# Shaping a minibinder against a bacterial thioredoxin

The target is a thioredoxin from Bacillota: MAIVYATDENFRELTAEGPVVVDFFSKTCVPCKMLAKVLEEVDDEFPFVNIVKVDIDDCPKTAEEFAVSGIPDIYYYKDGKVAAHDIGFGMKSEVMDRIASIMY

The starting design is a helical minibinder of 91 residues: SLEEEEREAEREYKRARDKLAAVLAEARRKLRAGVRVEVIRRLLREIYERVKEYLRLKDEARRDPSRRREAKRRYRELAREAEELRREVRR

A model of the two together, with the target as the first chain:
């Protein structure tokens, strides 16, 4: 159970099974840093989903595949399929509501 | 007192959270290792149902704090059920 940083090579493996939260970010993005704190709180309080962080500068192929145009860009996966997508900072309660919707 | 009841409920939901997280992690490891795949997939479904219930109870208590005391018994049961499932995962 953890926050894991993806590469262009392992992204599909990291999102293949179960509920996953994907956070596309960059190191200099202030709302991304705010969301990172929210995700740390979520992981601490609700350690039932894997959180996959994708640095768009380190993972350009994945970022291009998803046509990432605004960050933070948040995808909620269920068993290898995107179930929900939110662009921009989300409050902890909003993130938790999304997570509830993708649990099994 | 009411404050003591709330602290007890908080301890119980954290215990349930931790035990559910532990069994889920162990089941996922076994699934990735290819060990008892069909059984582990069934157990994962049971674990996820309890995680969903845990989340539902927590959300209800967030909206109405008086429900936290009512949920205390169910958190305790969830922790016990997680331990039972963990024993099955380890078999």
């Amino acid at each position: 159970m953890a926050i894991v940083y993806a590469t262009d090579e392992n992204f599909r493996e990291l999102t293949a099974e179960g509920p996953v939260v994907v956070d596309f970010f960059s190191k200099t993005c202030v709302p991304c840093k705010m969301l990172a704190k929210v995700l740390e709180e979520v992981d601490d309080e609700f350690p039932f989903v894997n959180i996959v962080k994708v640095d768009i500068d380190d993972c350009p192929k994945t970022a291009e595949e998803f046509a990432v145009s605004g960050i933070p860009d948040i995808y909620y996966y269920k068993d290898g399929k995107v179930a929900a997508h939110d662009i921009g900072f989300g409050m902890k309660s909003e993130v938790m509501d999304r997570i509830a919707s993708i649990m099994y | 007192s009411l404050e003591e009841e709330e602290r007890e409920a908080e301890r119980e939901y954290k215990r349930a959270r931790d035990k559910l997280a532990a069994v889920l992690a162990e089941a996922r490891r076994k699934l990735r290792a290819g060990v008892r795949v069909e059984v582990i997939r069934r157990l994962l479904r049971e674990i996820y149902e309890r995680v969903k219930e845990y989340l539902r109870l927590k959300d209800e208590a967030r909206r109405d704090p008086s429900r936290r005391r009512e949920a205390k018994r169910r958190y305790r049961e969830l922790a016990r059920e997680a331990e039972e499932l963990r024993r099955e995962v380890r078999r």

The site includes the target's Phe46, Pro47 and Phe48, along with Pro19, Ala100, Met103 and Tyr104. Acidic target residues, among them Glu17, Asp44 and Glu45, accompany this largely nonpolar surface, which the binder meets with its first two helices.

All structures and binding outcomes here are computed, not measured. Each mutant is built on the running best and compared with it. Replacements are always in the binder, and residues belong to the binder unless marked as the target's.

## Around the target's Phe46 and Phe48

What happens with Arg17Leu and Ala21Trp? Both original residues lie in helix 1 against target Pro47 and Phe48, and Arg17 also reaches target Glu45. Predicted affinity falls. The mutant has no reliable placement, perhaps because tryptophan crowds a space suited to alanine, or because a positive charge disappears beside an acidic stretch.

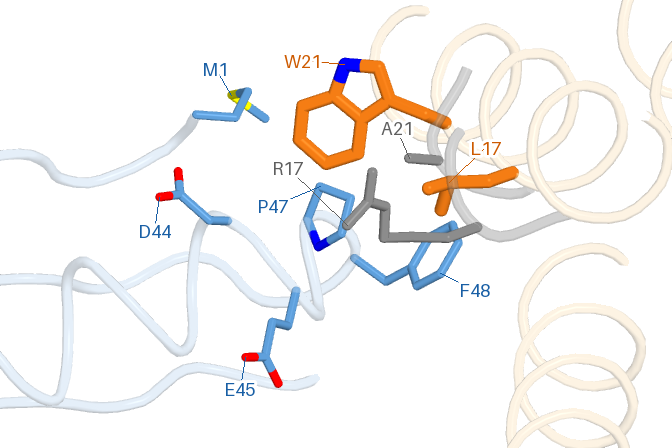
Arg17Leu and Ala21Trp, with old side chains in gray, new ones in orange and target residues, including Glu45, Pro47 and Phe48, in blue. These views use one predicted model apiece and draw its polar contacts as dashes; the text counts only contacts that most of the models share.

How does Arg17Phe fare with Leu55Lys? Arg17 lies along target Glu45, Pro47 and Phe48, while Leu55, in helix 2, touches target Phe46 and Ala100. This mutant ranks worse, and its binding mode is uncertain. Lysine may be ill suited to those nonpolar neighbors, though losing the arginine could matter as much.

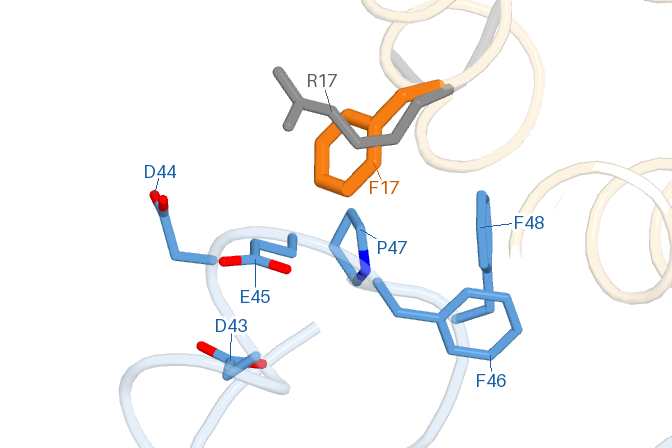
Arg17Phe overlaid on the earlier pose, beside target residues Asp43 through Phe48.

What about Val51Pro with Tyr54Phe? Both old side chains extend from helix 2 onto target Phe46 and Phe48, with Val51 also meeting target Met103. Predicted affinity rises sharply, making this the running best.

Pro51 keeps valine's partners, while Phe54 retains only target Phe48. Elsewhere, Tyr13 gains a hydrogen bond to the backbone of target Glu45, Leu55 reaches target Met96, and Arg28 loses its hydrogen bond to the backbone of target Phe48. Proline often bends a helix and might adjust the fit, while removing tyrosine's hydroxyl might suit the nonpolar surface. Neither replacement can be credited alone.

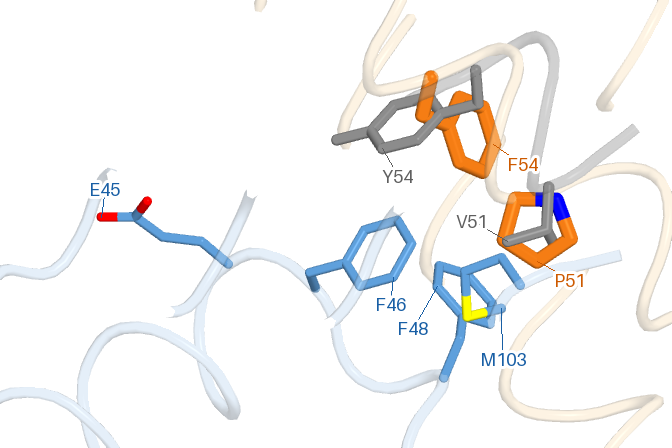
Val51Pro and Tyr54Phe with target Glu45, Phe46, Phe48 and Met103.

What follows from Arg41Tyr and Pro51Lys? Arg41, in helix 2, forms a salt bridge with target Glu17, and Pro51 sits against target Phe46, Phe48 and Met103. The predicted effect is strongly negative, with no dependable complex. Plausibly, the pair both removes a useful charge and buries an unpaired one.

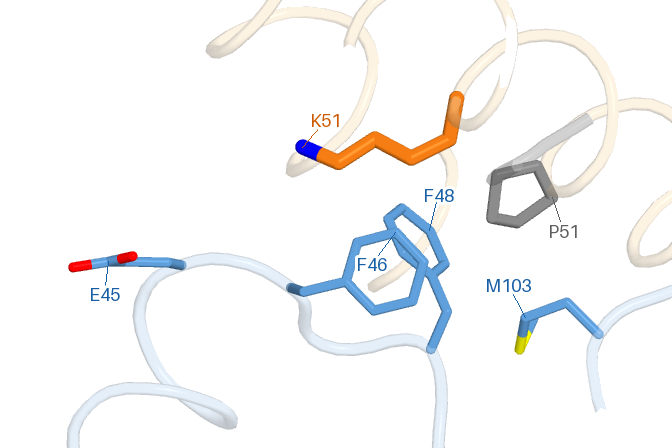
Pro51Lys superimposed on the earlier pose, near target Phe46, Phe48 and Met103.

How do Pro51Tyr, Phe54Gly and Leu55Asn work together? Between them, the old residues cover target Phe46, Phe48, Met96, Ala100 and Met103. The mutant ranks far worse and cannot be placed with confidence. A bulky ring, a missing side chain and a polar amide probably disrupt the hydrophobic face of helix 2.

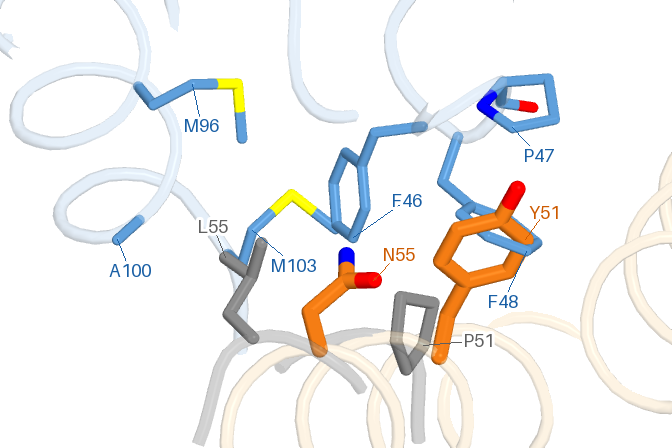
Pro51Tyr and Leu55Asn on the earlier pose, with target Phe46, Phe48, Met96, Ala100 and Met103.

## Helix 2 and the target's C-terminal end

What do Tyr48Glu and Leu55Met do? Tyr48 rests on target Pro19 and Tyr104, and Leu55 on target Phe46, Met96 and Ala100. Predicted affinity falls steeply. Met55 keeps leucine's partners, but Glu48 makes no lasting contact, and Pro51 loses target Phe46 and Met103. The missing aromatic ring seems the likelier cause, although it is not tested alone.

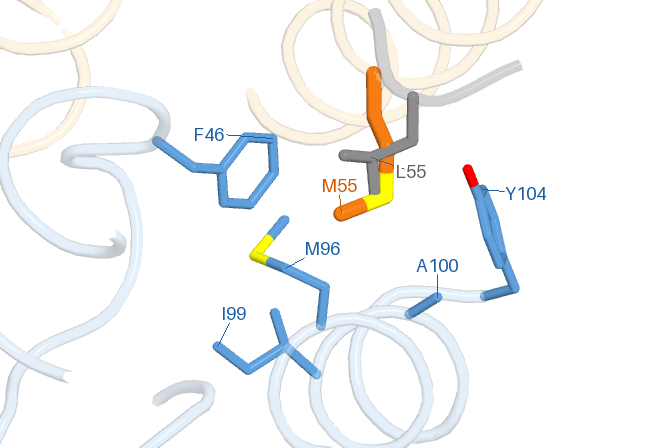
Leu55Met among target Phe46, Met96 and Ala100.

Where do Leu31Phe, Pro51Tyr and Lys52Ile lead? Leu31, in helix 1, grazes target Glu17; Pro51 meets target Phe46, Phe48 and Met103; and Lys52 leans on that same methionine. The ranking is far worse, and no convincing arrangement emerges. Both mutants with Tyr51 fare poorly, hinting at limited room, though each carries other replacements.

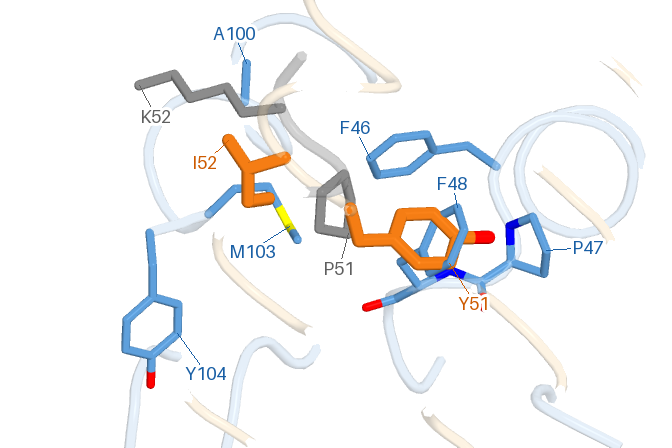
Pro51Tyr and Lys52Ile laid over the earlier pose, near target Phe46, Phe48, Met103 and Tyr104.

## Helix 1 and the edges of the site

What comes of Leu20Met and Glu49Val? Leu20 touches target Phe48 from helix 1, while Glu49 only brushes target Tyr104 from helix 2. The predicted effect is positive, and both replacements join the running best. Each keeps its predecessor's contact, and Arg28 gains one with target Met1. Flexible methionine may fit the target's ring better, or shedding a negative charge may help near an acidic site.

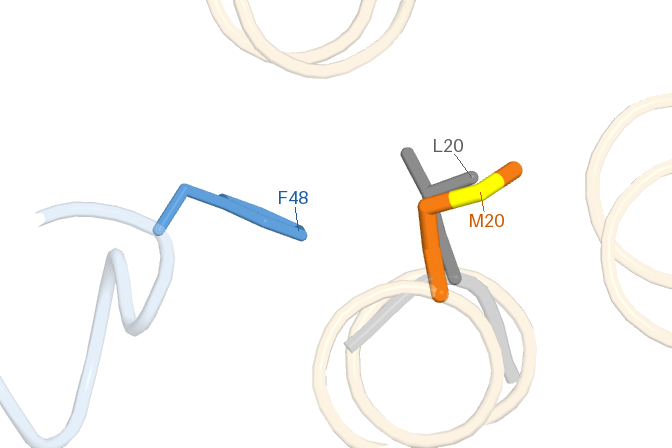
Leu20Met next to target Phe48.

How does the design respond to Arg15Lys and Arg28His? Arg15 has no regular target partner, whereas Arg28 touches target Met1 and hydrogen-bonds to the backbone of target Glu17. Predicted affinity falls a long way. The binder adopts a different pose, with His28 against target Met96, so the result may reflect a rearranged interface more than any single lost bond.

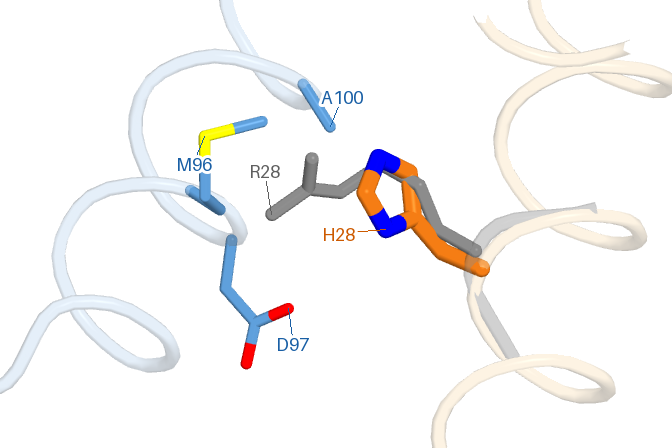
Arg28His with the old binder laid onto the new pose, near target Met96, Asp97 and Ala100.

What is the effect of Tyr13Lys, Leu31Phe and Tyr48His? Tyr13 hydrogen-bonds to the backbone of target Glu45, Leu31 contacts target Glu17, and Tyr48 covers target Gly18, Pro19 and Tyr104. This mutant ranks much worse, with its position unresolved. Lysine may not reproduce the hydrogen bond, and histidine offers a smaller, more polar ring.

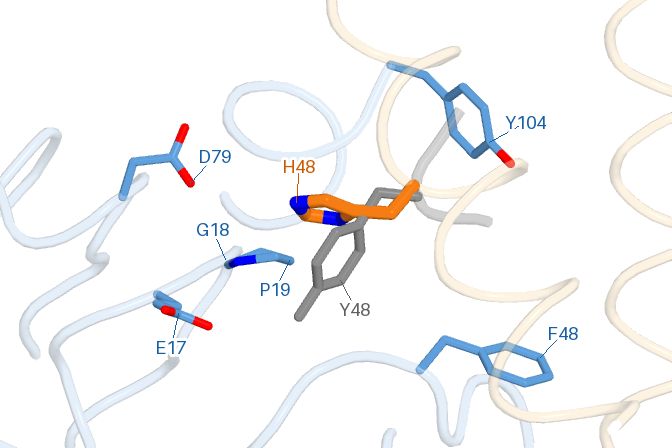
Tyr48His with target Gly18, Pro19 and Tyr104.

What if Arg28His comes with Glu38Arg? Arg28 engages target Met1 and the backbone of target Glu17, while Glu38, in helix 2, has no persistent target contact. The predicted effect is strongly negative. Neither new residue holds on to the target, possibly because histidine lacks arginine's reach in this model.

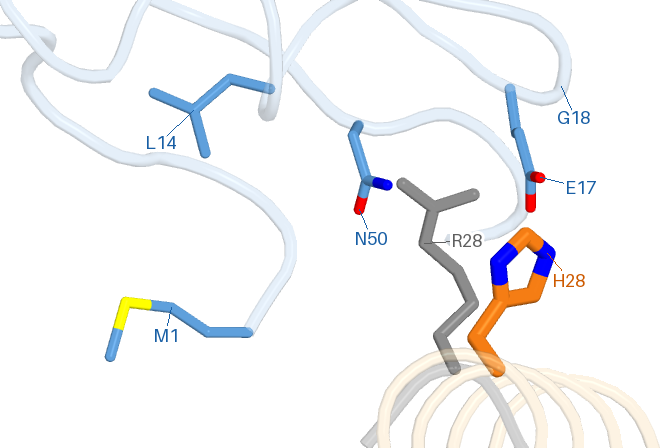
Arg28His near target Met1, Glu17 and Asn50.

And if Arg28His and Glu38Arg are joined by Arg68Ala? Of the old residues, only Arg28 has steady partners, target Met1 and Glu17; Arg68 sits in helix 3. Predicted affinity rises, and all three replacements are carried forward.

His28 now rests against target Met1 and Glu17, Lys52 gains target Tyr104, and Pro51 loses target Met103. Only Arg68Ala separates this mutant from the previous one, so it makes the difference in this background. Yet Ala68 has no steady target partner either, and its contacts do not explain the reversal.

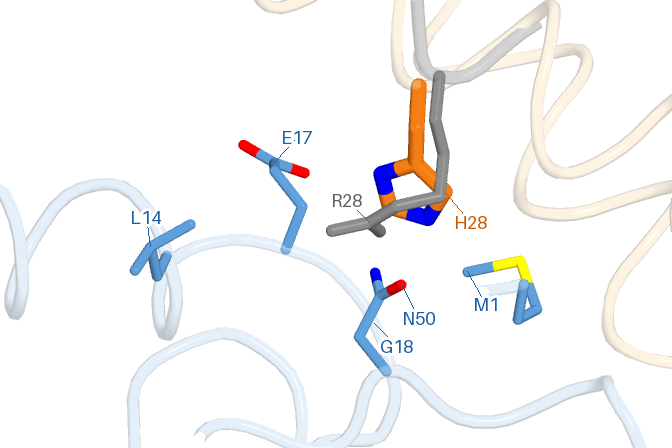
Arg28His alongside target Met1, Leu14, Glu17 and Gly18.

How do Tyr13Trp, Arg17Tyr and His28Asp affect helix 1? Tyr13 and Arg17 hydrogen-bond to the target backbone at Glu45 and Asp44, respectively, and His28 touches target Met1 and Glu17. The mutant ranks far worse and lacks a trustworthy pose. Both hydrogen bonds may be lost, and aspartate could repel target Glu17.

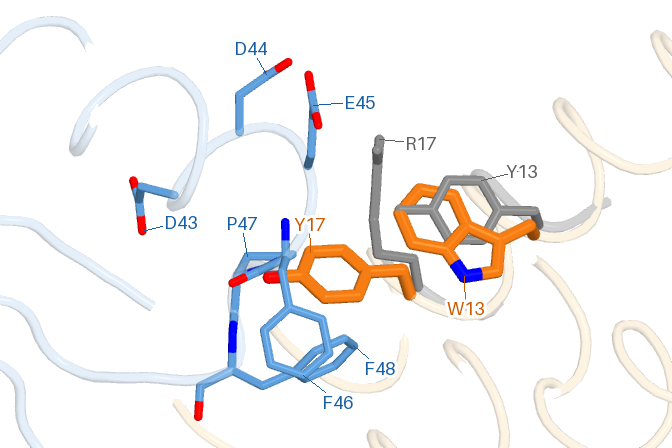
Arg17Tyr and Tyr13Trp overlaid on the earlier pose, along target residues Asp43 through Phe48.

## Beside the target's Pro19 and Tyr104

What happens with Leu24Met, Tyr48Phe and Val49Phe? Leu24 touches target Met1 and Phe48; Tyr48 spans target Gly18, Pro19 and Tyr104; and Val49 skims the last of these. Predicted affinity falls sharply, leaving no well-defined complex. Tyrosine's hydroxyl may matter, but so might the added bulk at position 49 or the altered shape at 24.

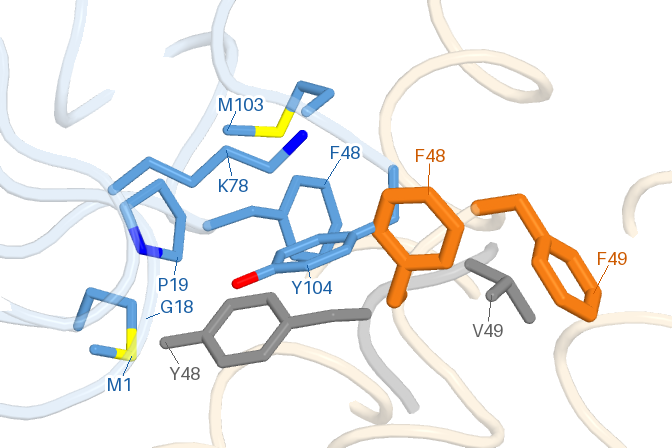
Tyr48Phe and Val49Phe on the earlier pose, beside target Gly18, Pro19 and Tyr104.

How about Tyr13His, Tyr48His and Leu55Lys? Tyr13 bonds to the backbone of target Glu45, Tyr48 covers target Gly18, Pro19 and Tyr104, and Leu55 meets target Phe46 and Ala100. The predicted effect is large and negative, and the docking is uncertain. Shorter rings and a charge in place of leucine probably weaken several parts of the interface together.

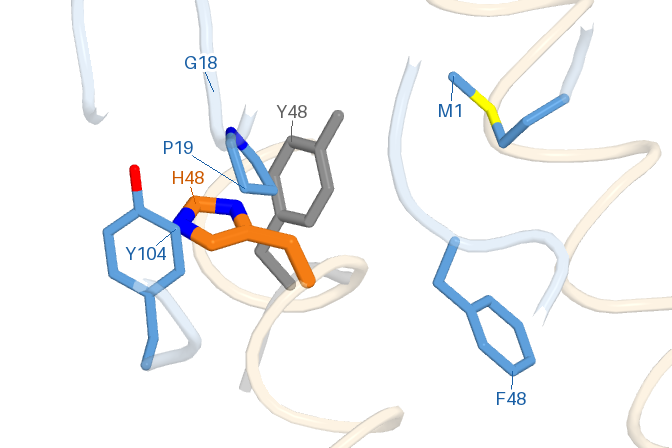
Tyr48His superimposed on the earlier pose, with target Gly18, Pro19 and Tyr104.

What do Arg32Tyr and Lys52Pro bring? Arg32, in helix 1, just reaches target Glu13, while Lys52 lies along target Met103 and Tyr104. The pair ranks much worse. Tyr32 settles on target Glu13 and Leu14, and Pro52 keeps lysine's partners, but Tyr48 loses target Tyr104. Proline here may distort helix 2 enough to shift that nearby ring.

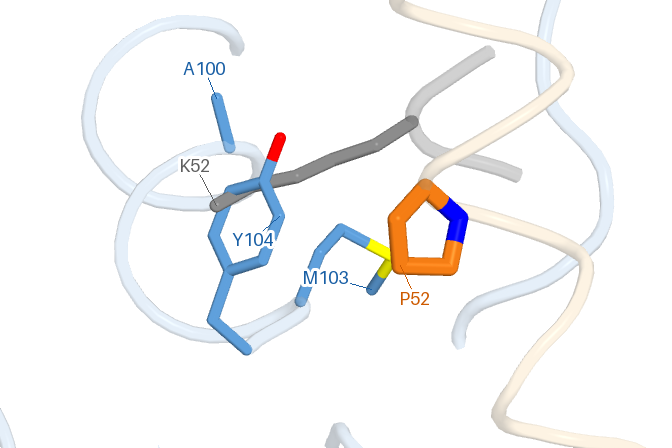
Lys52Pro beside target Ala100, Met103 and Tyr104.

## Along the target's Asp44 and Pro47

What results from Arg17Phe with His28Arg? Arg17 bonds to the backbone of target Asp44 and lies against target Pro47 and Phe48, while His28 touches target Met1 and Glu17. Predicted affinity falls steeply, and no reliable pose is found. Since earlier running bests carry Arg28, suspicion leans toward Phe17, whose side chain cannot donate a hydrogen bond.

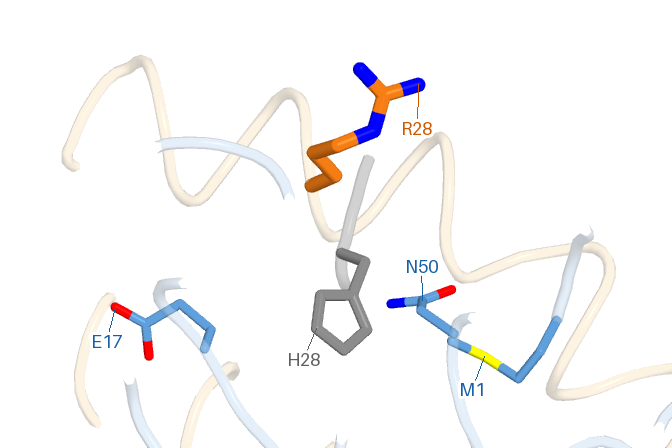
His28Arg laid over the earlier pose, with target Met1, Glu17 and Asn50.

How does Arg17Glu fare alongside Val49Ile? Arg17 engages target Asp44, Pro47 and Phe48, while Val49 makes glancing contact with target Tyr104. The mutant ranks far worse, without a secure placement. Isoleucine is a modest change, so the likelier cause is a new negative charge near target Asp44 and Glu45.

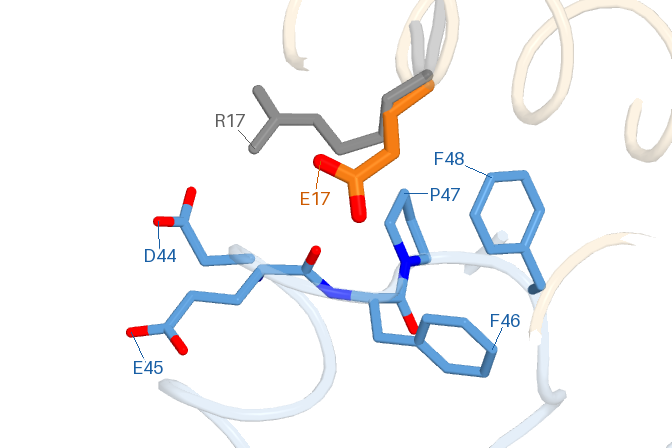
Arg17Glu on the earlier pose, near target Asp44, Glu45, Pro47 and Phe48.

What about Arg17Met and Lys52Leu? Arg17 meets target Asp44, Pro47 and Phe48, and Lys52 meets target Met103 and Tyr104. The predicted effect is strongly negative, and the binding geometry is unclear. Both new side chains offer nonpolar surface, which may not make up for the lost positive charges and arginine's hydrogen bond.

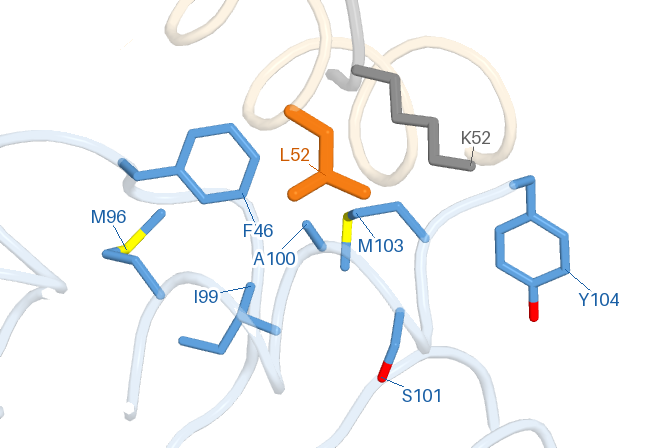
Lys52Leu overlaid on the earlier pose, near target Ala100, Met103 and Tyr104.

## What this target wants from a binder

The overall best design carries Leu20Met, Arg28His, Glu38Arg, Glu49Val, Val51Pro, Tyr54Phe and Arg68Ala. It ranks far better than the start, and its interface is predicted with confidence.

Its sequence is: SLEEEEREAEREYKRARDKMAAVLAEAHRKLRAGVRVRVIRRLLREIYVRPKEFLRLKDEARRDPSRAREAKRRYRELAREAEELRREVRR

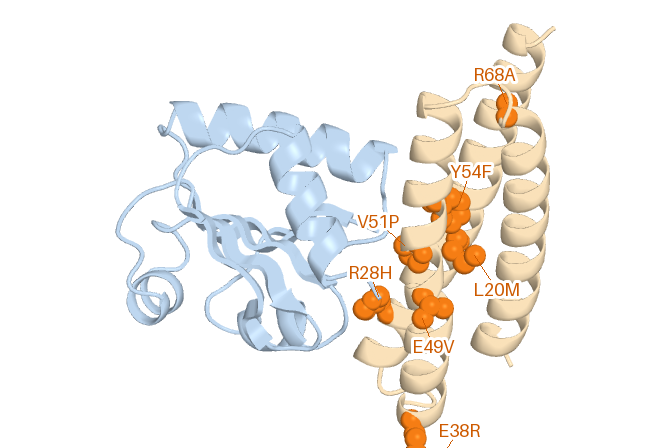
The whole final complex, with the target in pale blue, the binder in pale orange and side chains that differ from the start as orange spheres.

The predictions favor a nonpolar surface fitted around the target's two phenylalanines. Met20, Ala21, Leu24, Pro51 and Phe54 surround target Phe48, while Pro51 and Leu55 cover target Phe46. Compact side chains appear to suit positions 21 and 51. Next to them, the ring of Tyr48 spans target Gly18, Pro19 and Tyr104, and the long chain of Lys52 lies against target Met103 and Tyr104.

At the acidic edges, the predictions favor hydrogen-bond donors and positive charge: Tyr13 and Arg17 for the target backbone at Glu45 and Asp44, and Arg41 for target Glu17. Leu31 and His28 also touch that glutamate, although His28 ranks better only in the mutant that includes Arg68Ala.

The predictions disfavor mutants that replace Tyr13, Arg17 or Tyr48, put lysine or tyrosine at 51, make 55 polar, or place proline at 52. Because every mutant combines replacements, these preferences are inferences, best supported where several different combinations agree.